# Reshaping an antibody interface with a DUF1772 protein

The starting design is an antibody Fv set against a DUF1772 domain-containing protein from Mycobacteriales. All structures and binding outcomes here are computer predictions, with nothing measured at the bench.

Target: MRLSKRDVPLIASAALFVVSQANIVRLLGPAGPRVLEVQTAWSARRYREILEKMDVRETARFRSHYYPDFVHPAIYAVALRAGAERLGELMPIPPATARVLALAPVLSAAGDYVENIVGLHLLDRPEHITDSVVRATSAVSIAKWTLALGSLGYLTAGFGSVLVRSIRR

Starting Fv: VH: EVQLQQSGAELVRAGSSVKMSCKASGYDFDYYGINWVKQRPGQGLEWIGYINPYNGNTKYNEKFKGKTTLTVDKSSSTAYMQLRSLTSEDSAVYFCARNNPFSPASEDWYWGQGTTLTVSS VL: DISMTQGTSSLSARLGDRVTISCRASQDIDEFLNWYQQKPDGTVSLLIYYTSHLASGVPSRFSGSGSGTDYSLTISTLEQEDIATYFCQQLDSYPWTFGGGTKLEIK

This is the structural model for those sequences.
Amino acid sequence: MRLSKRDVPLIASAALFVVSQANIVRLLGPAGPRVLEVQTAWSARRYREILEKMDVRETARFRSHYYPDFVHPAIYAVALRAGAERLGELMPIPPATARVLALAPVLSAAGDYVENIVGLHLLDRPEHITDSVVRATSAVSIAKWTLALGSLGYLTAGFGSVLVRSIRR
Amino acid sequence: EVQLQQSGAELVRAGSSVKMSCKASGYDFDYYGINWVKQRPGQGLEWIGYINPYNGNTKYNEKFKGKTTLTVDKSSSTAYMQLRSLTSEDSAVYFCARNNPFSPASEDWYWGQGTTLTVSS
Amino acid sequence: DISMTQGTSSLSARLGDRVTISCRASQDIDEFLNWYQQKPDGTVSLLIYYTSHLASGVPSRFSGSGSGTDYSLTISTLEQEDIATYFCQQLDSYPWTFGGGTKLEIK
């Protein structure tokens, strides 16, 4: 494997992602499981039940994680795009796939911003926790996870393939 | 405008029960919590408990558990507090107060005018 | 139960004075503390929420601060309408206990 000028942004953004992820996990503490639960709730009743599982301190941690989560999506989007650019130097990527890898992380990050705005709003205005709002924000969450995990999956398989070819030579 | 209108002053005999009301207006009653607070003359405030109108869930200060029952009537946007086995210690002003169940230390606190309870022997 | 102690039960000050009311918790309450004003007619209203945030319509002469176990409410320039009893309340742990109150008097 050759060193590339694209290795610096990939390594830097990956390191920053690890630090950002660790900080969000630390902030959430015991509230951590509630994040995915609210993102996949399909009714106002379920969303409110999840919030009621938390005591006062857990609720404060859950609220607090939204603020660094306005920065975190930009970090993972940069990392995923940097990975796509580096993989393109190591193996051929079909042009349509390359466009998807360029856009999917940005759209996933946009979904995270929508989630964060809605999540903070629902904590402040509990009367707006309705079936339609919960279903809409959960649909956004599913879409963003599909885009981010799809991008990561492709890159992981691609880098693994490059590594295997490197060894067989 | 958010308003909590409490029922009028009560004069009752020791050993009896009383049920006082807190009628809410100016907001969606089901989605905010109702707290009850006791204030004896010349003394501070004591939190009695809380009820979530959405699901009927309650939280009581252990001191008042067994003494009090909190209920709601969603159709009339009214919260109720029943006090039983009344003694002179129960003579106080009782407030209802609205809060946000998902952000208790928030701006969402609004207080009723209070209901004066006098318990006679 | 978390006990809340207000350092003085009564405080006298002149119009225009800077007034500070203290509130101490028996354990760390992580800034989950509100301040309430009870006027002489018995009316109670929210003044400060989450240690330092002014409720809507509250004059800017009021401010709150603190962390851990020690909290305070400050009135920068005392006015006649500020005659009231001031209560702190912790909202960290049930039961949500109040301080004993500080009655503020002019002169």

HC and LC mark the binder's heavy and light chains, and residues without a prefix belong to the target. Numbering is sequential along each chain.

The Fv sits on a largely helical surface. HC Tyr31 and HC Tyr32 cover Pro126 and Glu127, while HC Asn100 hydrogen-bonds to the nearby backbone. HC Phe102 lies against Arg48, Leu51, Pro126 and Ile129. HC Tyr54 also meets Arg48, and HC Asn52, HC Asn55 and HC Asn57 hydrogen-bond to Glu52. The light chain engages Val56, Arg57 and Ala60. Each mutant is compared with the incumbent, the best design so far.

## 1. HC Asn100 to Ser

Swapping HC Asn100 to Ser is predicted to destabilize the complex severely. The asparagine rests on Pro126 and hydrogen-bonds to the backbone of Leu123 and Asp124. Serine may be too short to do the same, though the mutant has no reliable pose to inspect.

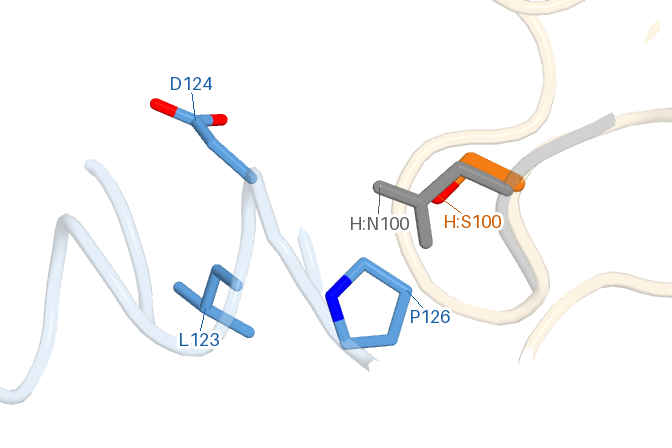
HC Asn100 to Ser, with the old side chain gray, the new one orange, and target residues Leu123, Asp124 and Pro126 blue. Throughout, dashed lines are the polar contacts of just the one model drawn; the discussion ignores those that don't recur across predictions.

## 2. HC Tyr32 to Arg, HC Phe102 to Asp

With HC Tyr32 to Arg and HC Phe102 to Asp, the modelled interface deteriorates sharply. Both rings lie against Pro126, and charged replacements probably suit that nonpolar surface poorly. The new pose is uncertain, and neither swap can be blamed alone.

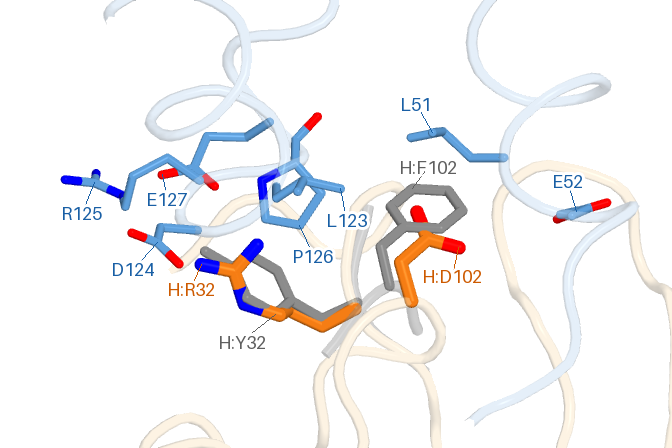
HC Tyr32 to Arg and HC Phe102 to Asp, overlaid on the earlier pose near Leu51, Pro126 and Glu127.

## 3. HC Tyr31 to Leu, HC Tyr32 to Gln

Combining HC Tyr31 to Leu with HC Tyr32 to Gln is predicted to destabilize the complex greatly. The mutant cannot be placed with confidence. It plausibly misses the aromatic cover over Pro126 and Glu127, or the hydrogen bond from HC Tyr32 to Glu127.

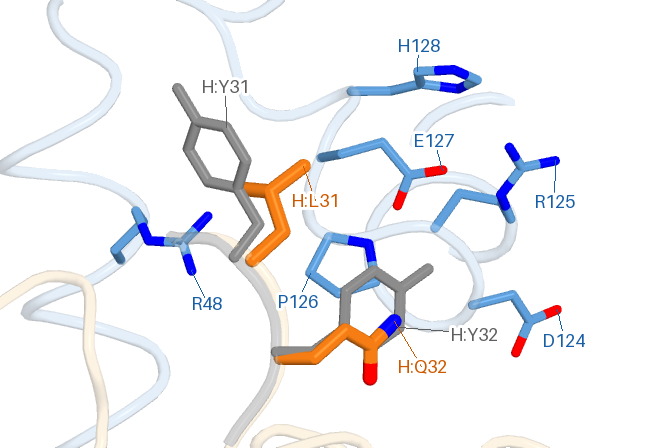
HC Tyr31 to Leu and HC Tyr32 to Gln, overlaid on the earlier pose near Arg48, Pro126 and Glu127.

## 4. HC Asn55 to Phe, HC Asn57 to Arg

With HC Asn55 to Phe and HC Asn57 to Arg, the modelled interface improves. In place of hydrogen bonds to Glu52, the phenylalanine spreads across Arg45, Arg48, Glu49 and Glu52, and the arginine forms a salt bridge with Glu52. Broader packing, charge pairing or both seem to outweigh small losses elsewhere, including HC Asn100's bond to Asp124. Both swaps enter the incumbent.

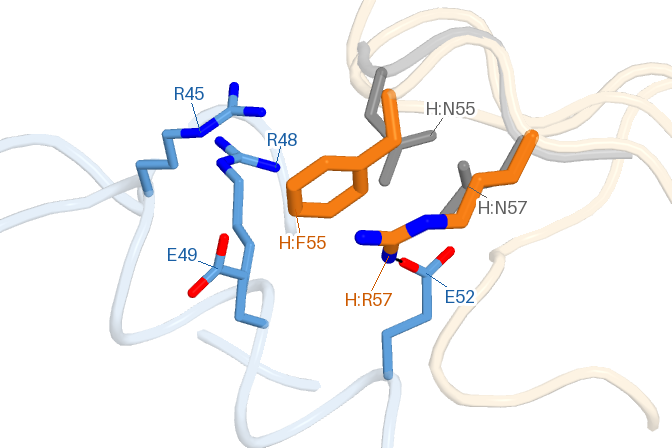
HC Asn55 to Phe and HC Asn57 to Arg beside Arg45, Arg48, Glu49 and Glu52.

## 5. HC Tyr32 to Asp, HC Phe55 to Leu

Together, HC Tyr32 to Asp and HC Phe55 to Leu are predicted to destabilize the complex. Aspartate puts a negative charge beside Glu127, where tyrosine offers a hydrogen bond. Leucine keeps most of the ring's contacts but misses Glu52, which also loses its bond to HC Asn52. Either swap could be responsible.

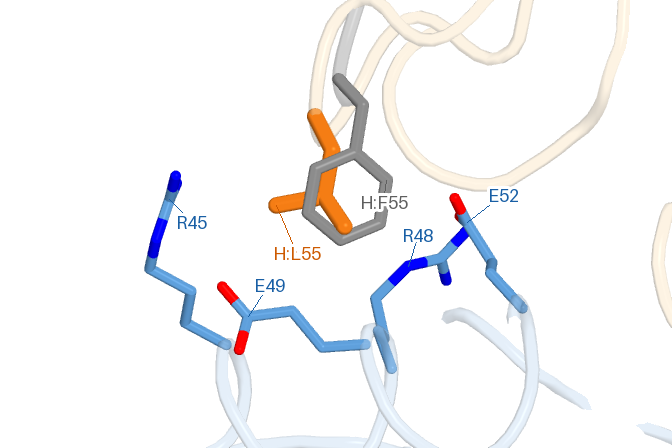
HC Phe55 to Leu against Arg45, Arg48, Glu49 and Glu52.

## 6. HC Tyr54 to Lys

On changing HC Tyr54 to Lys, the modelled interface deteriorates badly. The incumbent's ring lies against Arg45 and Arg48. Lysine would remove that flat surface and bring positive charge toward the arginines, a likely reason that no dependable pose emerges.

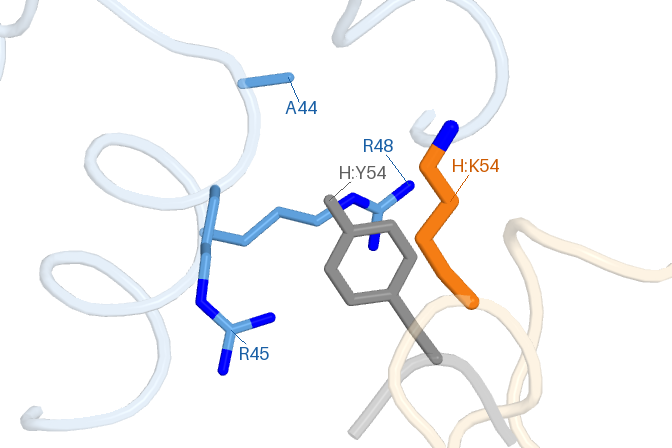
HC Tyr54 to Lys near Ala44, Arg45 and Arg48.

## 7. HC Tyr54 to Asn, LC Leu91 to Gly

Pairing HC Tyr54 to Asn with LC Leu91 to Gly is predicted to destabilize the complex strongly. Asparagine only grazes Arg48, which also slips away from HC Phe55 and HC Phe102. LC position 91 hardly contacts Val56 before or after, so suspicion falls on the lost tyrosine, although the pair does not isolate it.

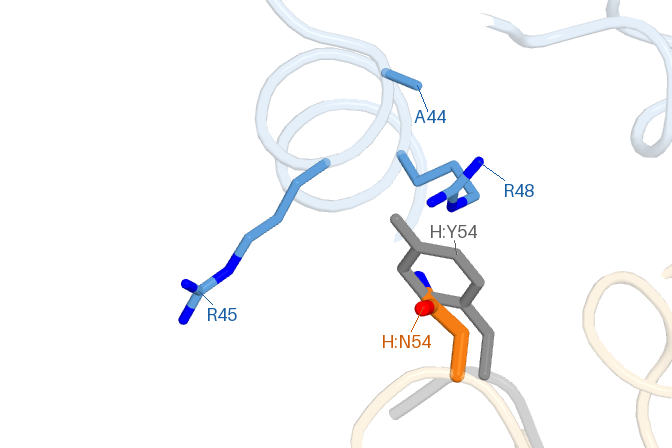
HC Tyr54 to Asn near Ala44, Arg45 and Arg48.

## 8. HC Phe102 to Thr

HC Phe102 to Thr makes the modelled interface deteriorate. Threonine keeps Leu51 and picks up Leu123, but gives up Arg48, Pro126 and Ile129. It appears too small to span the patch that the ring covers.

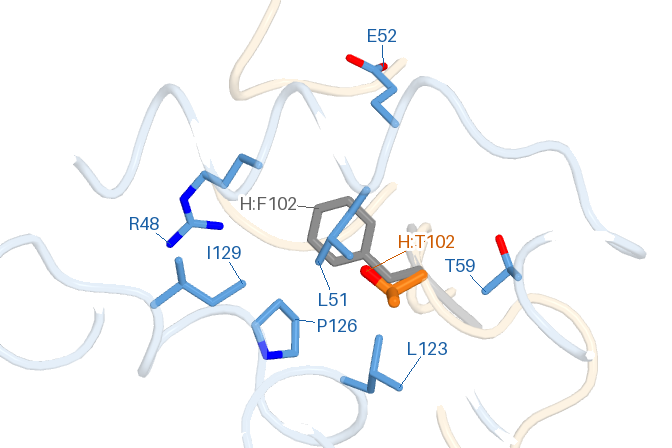
HC Phe102 to Thr among Arg48, Leu51, Leu123, Pro126 and Ile129.

## 9. LC Phe32 to Trp

LC Phe32 to Trp leaves the predicted stability essentially unchanged. Tryptophan retains Ala60 but loses Val56 and Arg57. Gains elsewhere, such as LC Tyr94 reaching Val56, may compensate. The incumbent keeps its phenylalanine.

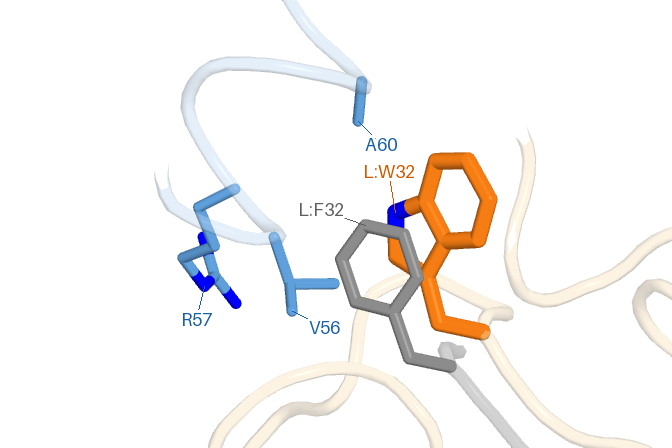
LC Phe32 to Trp beside Val56, Arg57 and Ala60.

## 10. HC Tyr54 to Gly

The swap of HC Tyr54 to Gly is predicted to destabilize the complex severely. Its pose is unreliable, but glycine has no side chain to lay against Arg45 and Arg48. Since it adds no charge, losing the ring seems costly in itself, perhaps compounded by a more flexible loop.

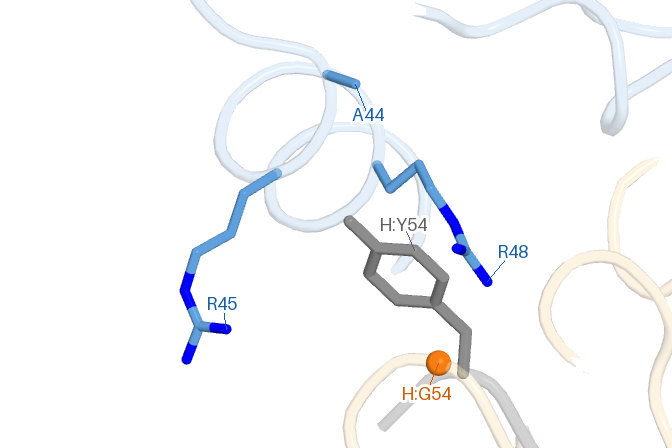
HC Tyr54 to Gly near Ala44, Arg45 and Arg48.

## 11. HC Asn100 to His

HC Asn100 to His is predicted to stabilize the complex. Histidine keeps the Pro126 contact and the hydrogen bond to Leu123's backbone, and restores the one to Asp124's. Its polar ring may bridge these groups more comfortably. HC Pro101 also settles on Pro126 and HC Pro104 on Val56, though HC Phe102 leaves Arg48. The swap is carried forward.

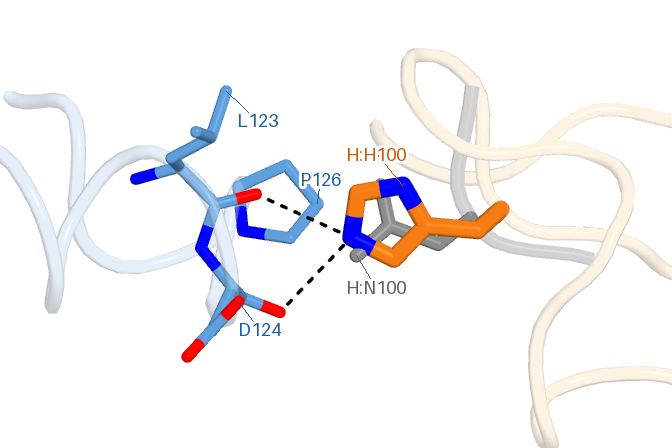
HC Asn100 to His beside Leu123, Asp124 and Pro126.

## 12. HC His100 to Phe

After HC His100 to Phe, the modelled interface deteriorates drastically, and no trustworthy pose remains. Phenylalanine's ring cannot hydrogen-bond to the backbone of Leu123 or Asp124. Taken with the serine mutant, this suggests that the position needs both polarity and reach.

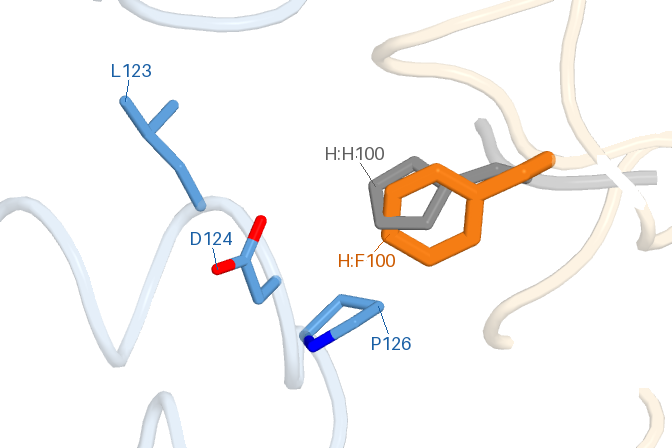
HC His100 to Phe beside Leu123, Asp124 and Pro126.

## 13. LC Asp92 to Tyr

Changing LC Asp92 to Tyr is predicted to destabilize the complex. A salt bridge with Arg57 gives way to glancing contact with Val56 and Arg57. LC Asp28, LC Asp30 and LC Phe32 lose Arg57 too, so the bridge may hold that arginine in place for them.

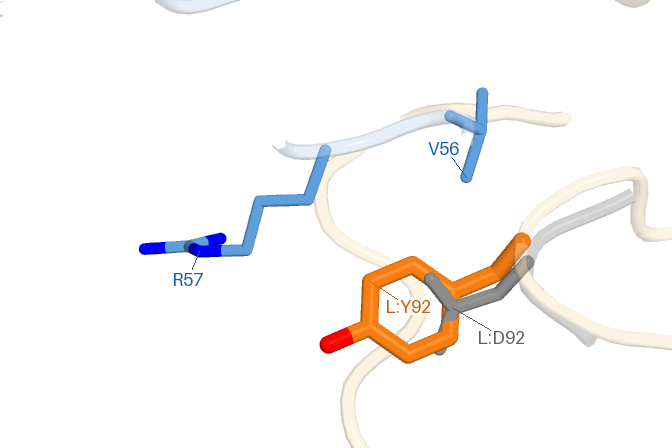
LC Asp92 to Tyr next to Val56 and Arg57.

## 14. HC Phe102 to Arg, LC Leu91 to Gln

In the mutant carrying HC Phe102 to Arg and LC Leu91 to Gln, the modelled interface deteriorates. Arginine touches Leu51 and Thr59 but forfeits Glu52, Pro126 and Ile129. Glutamine, like leucine, merely brushes Val56. The missing ring is the likelier cause, though the effects cannot be separated.

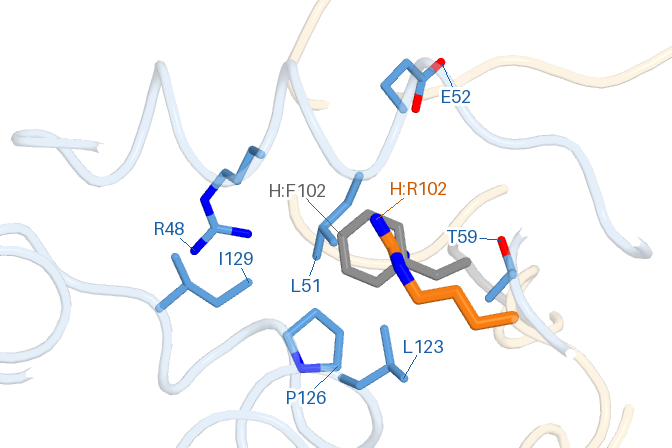
HC Phe102 to Arg among Leu51, Glu52, Thr59, Pro126 and Ile129.

## 15. HC Tyr54 to Lys

HC Tyr54 to Lys, now alongside HC His100, is again predicted to destabilize the complex greatly. The mutant has no convincing placement, and the histidine apparently cannot make up for removing the ring from Arg45 and Arg48.

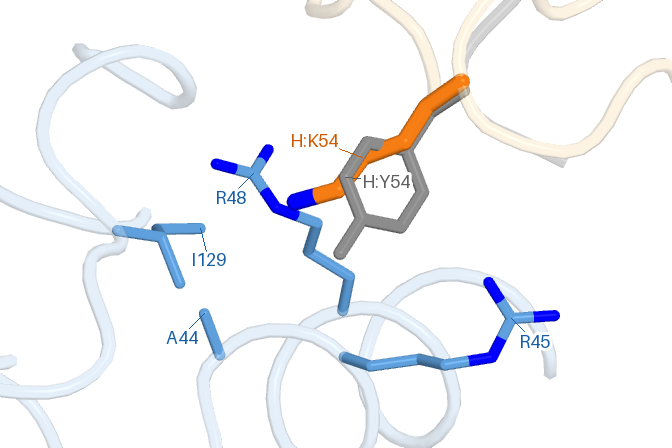
HC Tyr54 to Lys, overlaid on the earlier pose near Ala44, Arg45 and Arg48.

## 16. HC Phe55 to Arg

With HC Phe55 to Arg, the modelled interface deteriorates. Arginine trades the ring's packing for salt bridges with Glu49 and Glu52, but sits close to the positive Arg45. HC Tyr54 loses Arg45, and HC Asn52 and HC Phe102 lose Glu52. Repulsion and disturbed neighbours probably cost more than the bridges return.

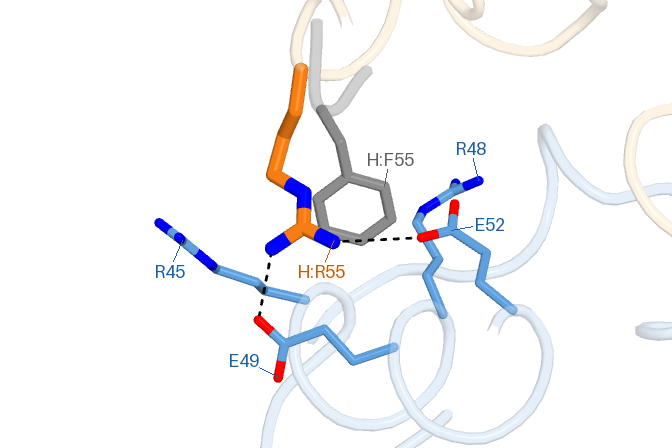
HC Phe55 to Arg against Arg45, Arg48, Glu49 and Glu52.

## 17. HC Ser103 to Ile

Swapping HC Ser103 to Ile improves the modelled interface. Serine scarcely reaches Thr59, whereas isoleucine rests against Leu123, and HC Phe102 regains Arg48. The added hydrophobic contact plausibly explains the gain, despite HC Tyr31 leaving Pro126. This mutant becomes the incumbent.

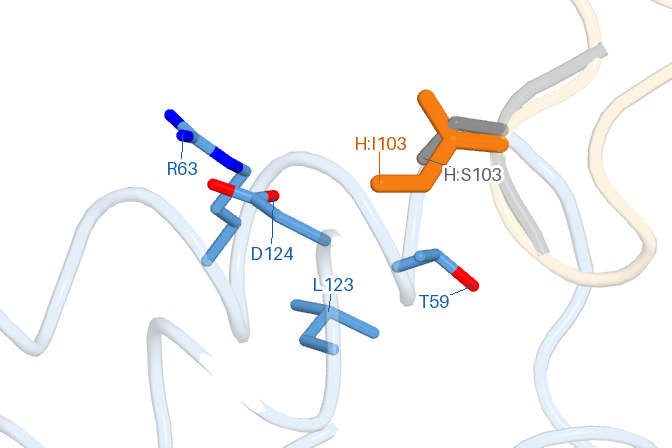
HC Ser103 to Ile near Thr59, Arg63, Leu123 and Asp124.

## What the target wants

The best design combines HC Asn55 to Phe, HC Asn57 to Arg, HC Asn100 to His and HC Ser103 to Ile, and its modelled interface is greatly improved over the start.

Final Fv: VH: EVQLQQSGAELVRAGSSVKMSCKASGYDFDYYGINWVKQRPGQGLEWIGYINPYFGRTKYNEKFKGKTTLTVDKSSSTAYMQLRSLTSEDSAVYFCARNHPFIPASEDWYWGQGTTLTVSS VL: DISMTQGTSSLSARLGDRVTISCRASQDIDEFLNWYQQKPDGTVSLLIYYTSHLASGVPSRFSGSGSGTDYSLTISTLEQEDIATYFCQQLDSYPWTFGGGTKLEIK

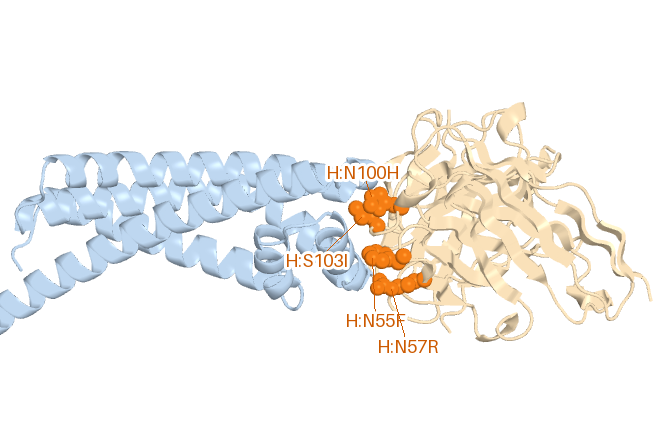
The final complex, with the target pale blue, the binder pale orange and the changed side chains as orange spheres.

The predictions favor aromatic packing framed by well-placed polar groups. Around Arg45 and Arg48 they prefer the rings of HC Tyr54 and HC Phe55, with HC Arg57 pairing with Glu49 and Glu52, though that arginine is never tested alone. Around Leu123 and Pro126 they favor a hydrogen-bonding side chain with enough reach at HC 100, a broad hydrophobic ring at HC 102 and an aliphatic group at HC 103. HC Tyr31 and HC Tyr32 look worth keeping beside Glu127, on the evidence of paired swaps. The target's Arg57 is best served by an acid at LC 92, while LC 32 accepts either phenylalanine or tryptophan.

The predictions argue against replacing the heavy chain's contact rings with small or charged residues, putting a very short or nonpolar side chain at HC 100, and placing like charges beside Arg45 or Glu127. On a surface of such mixed charge, a new salt bridge has to be weighed against whatever else the charge comes near.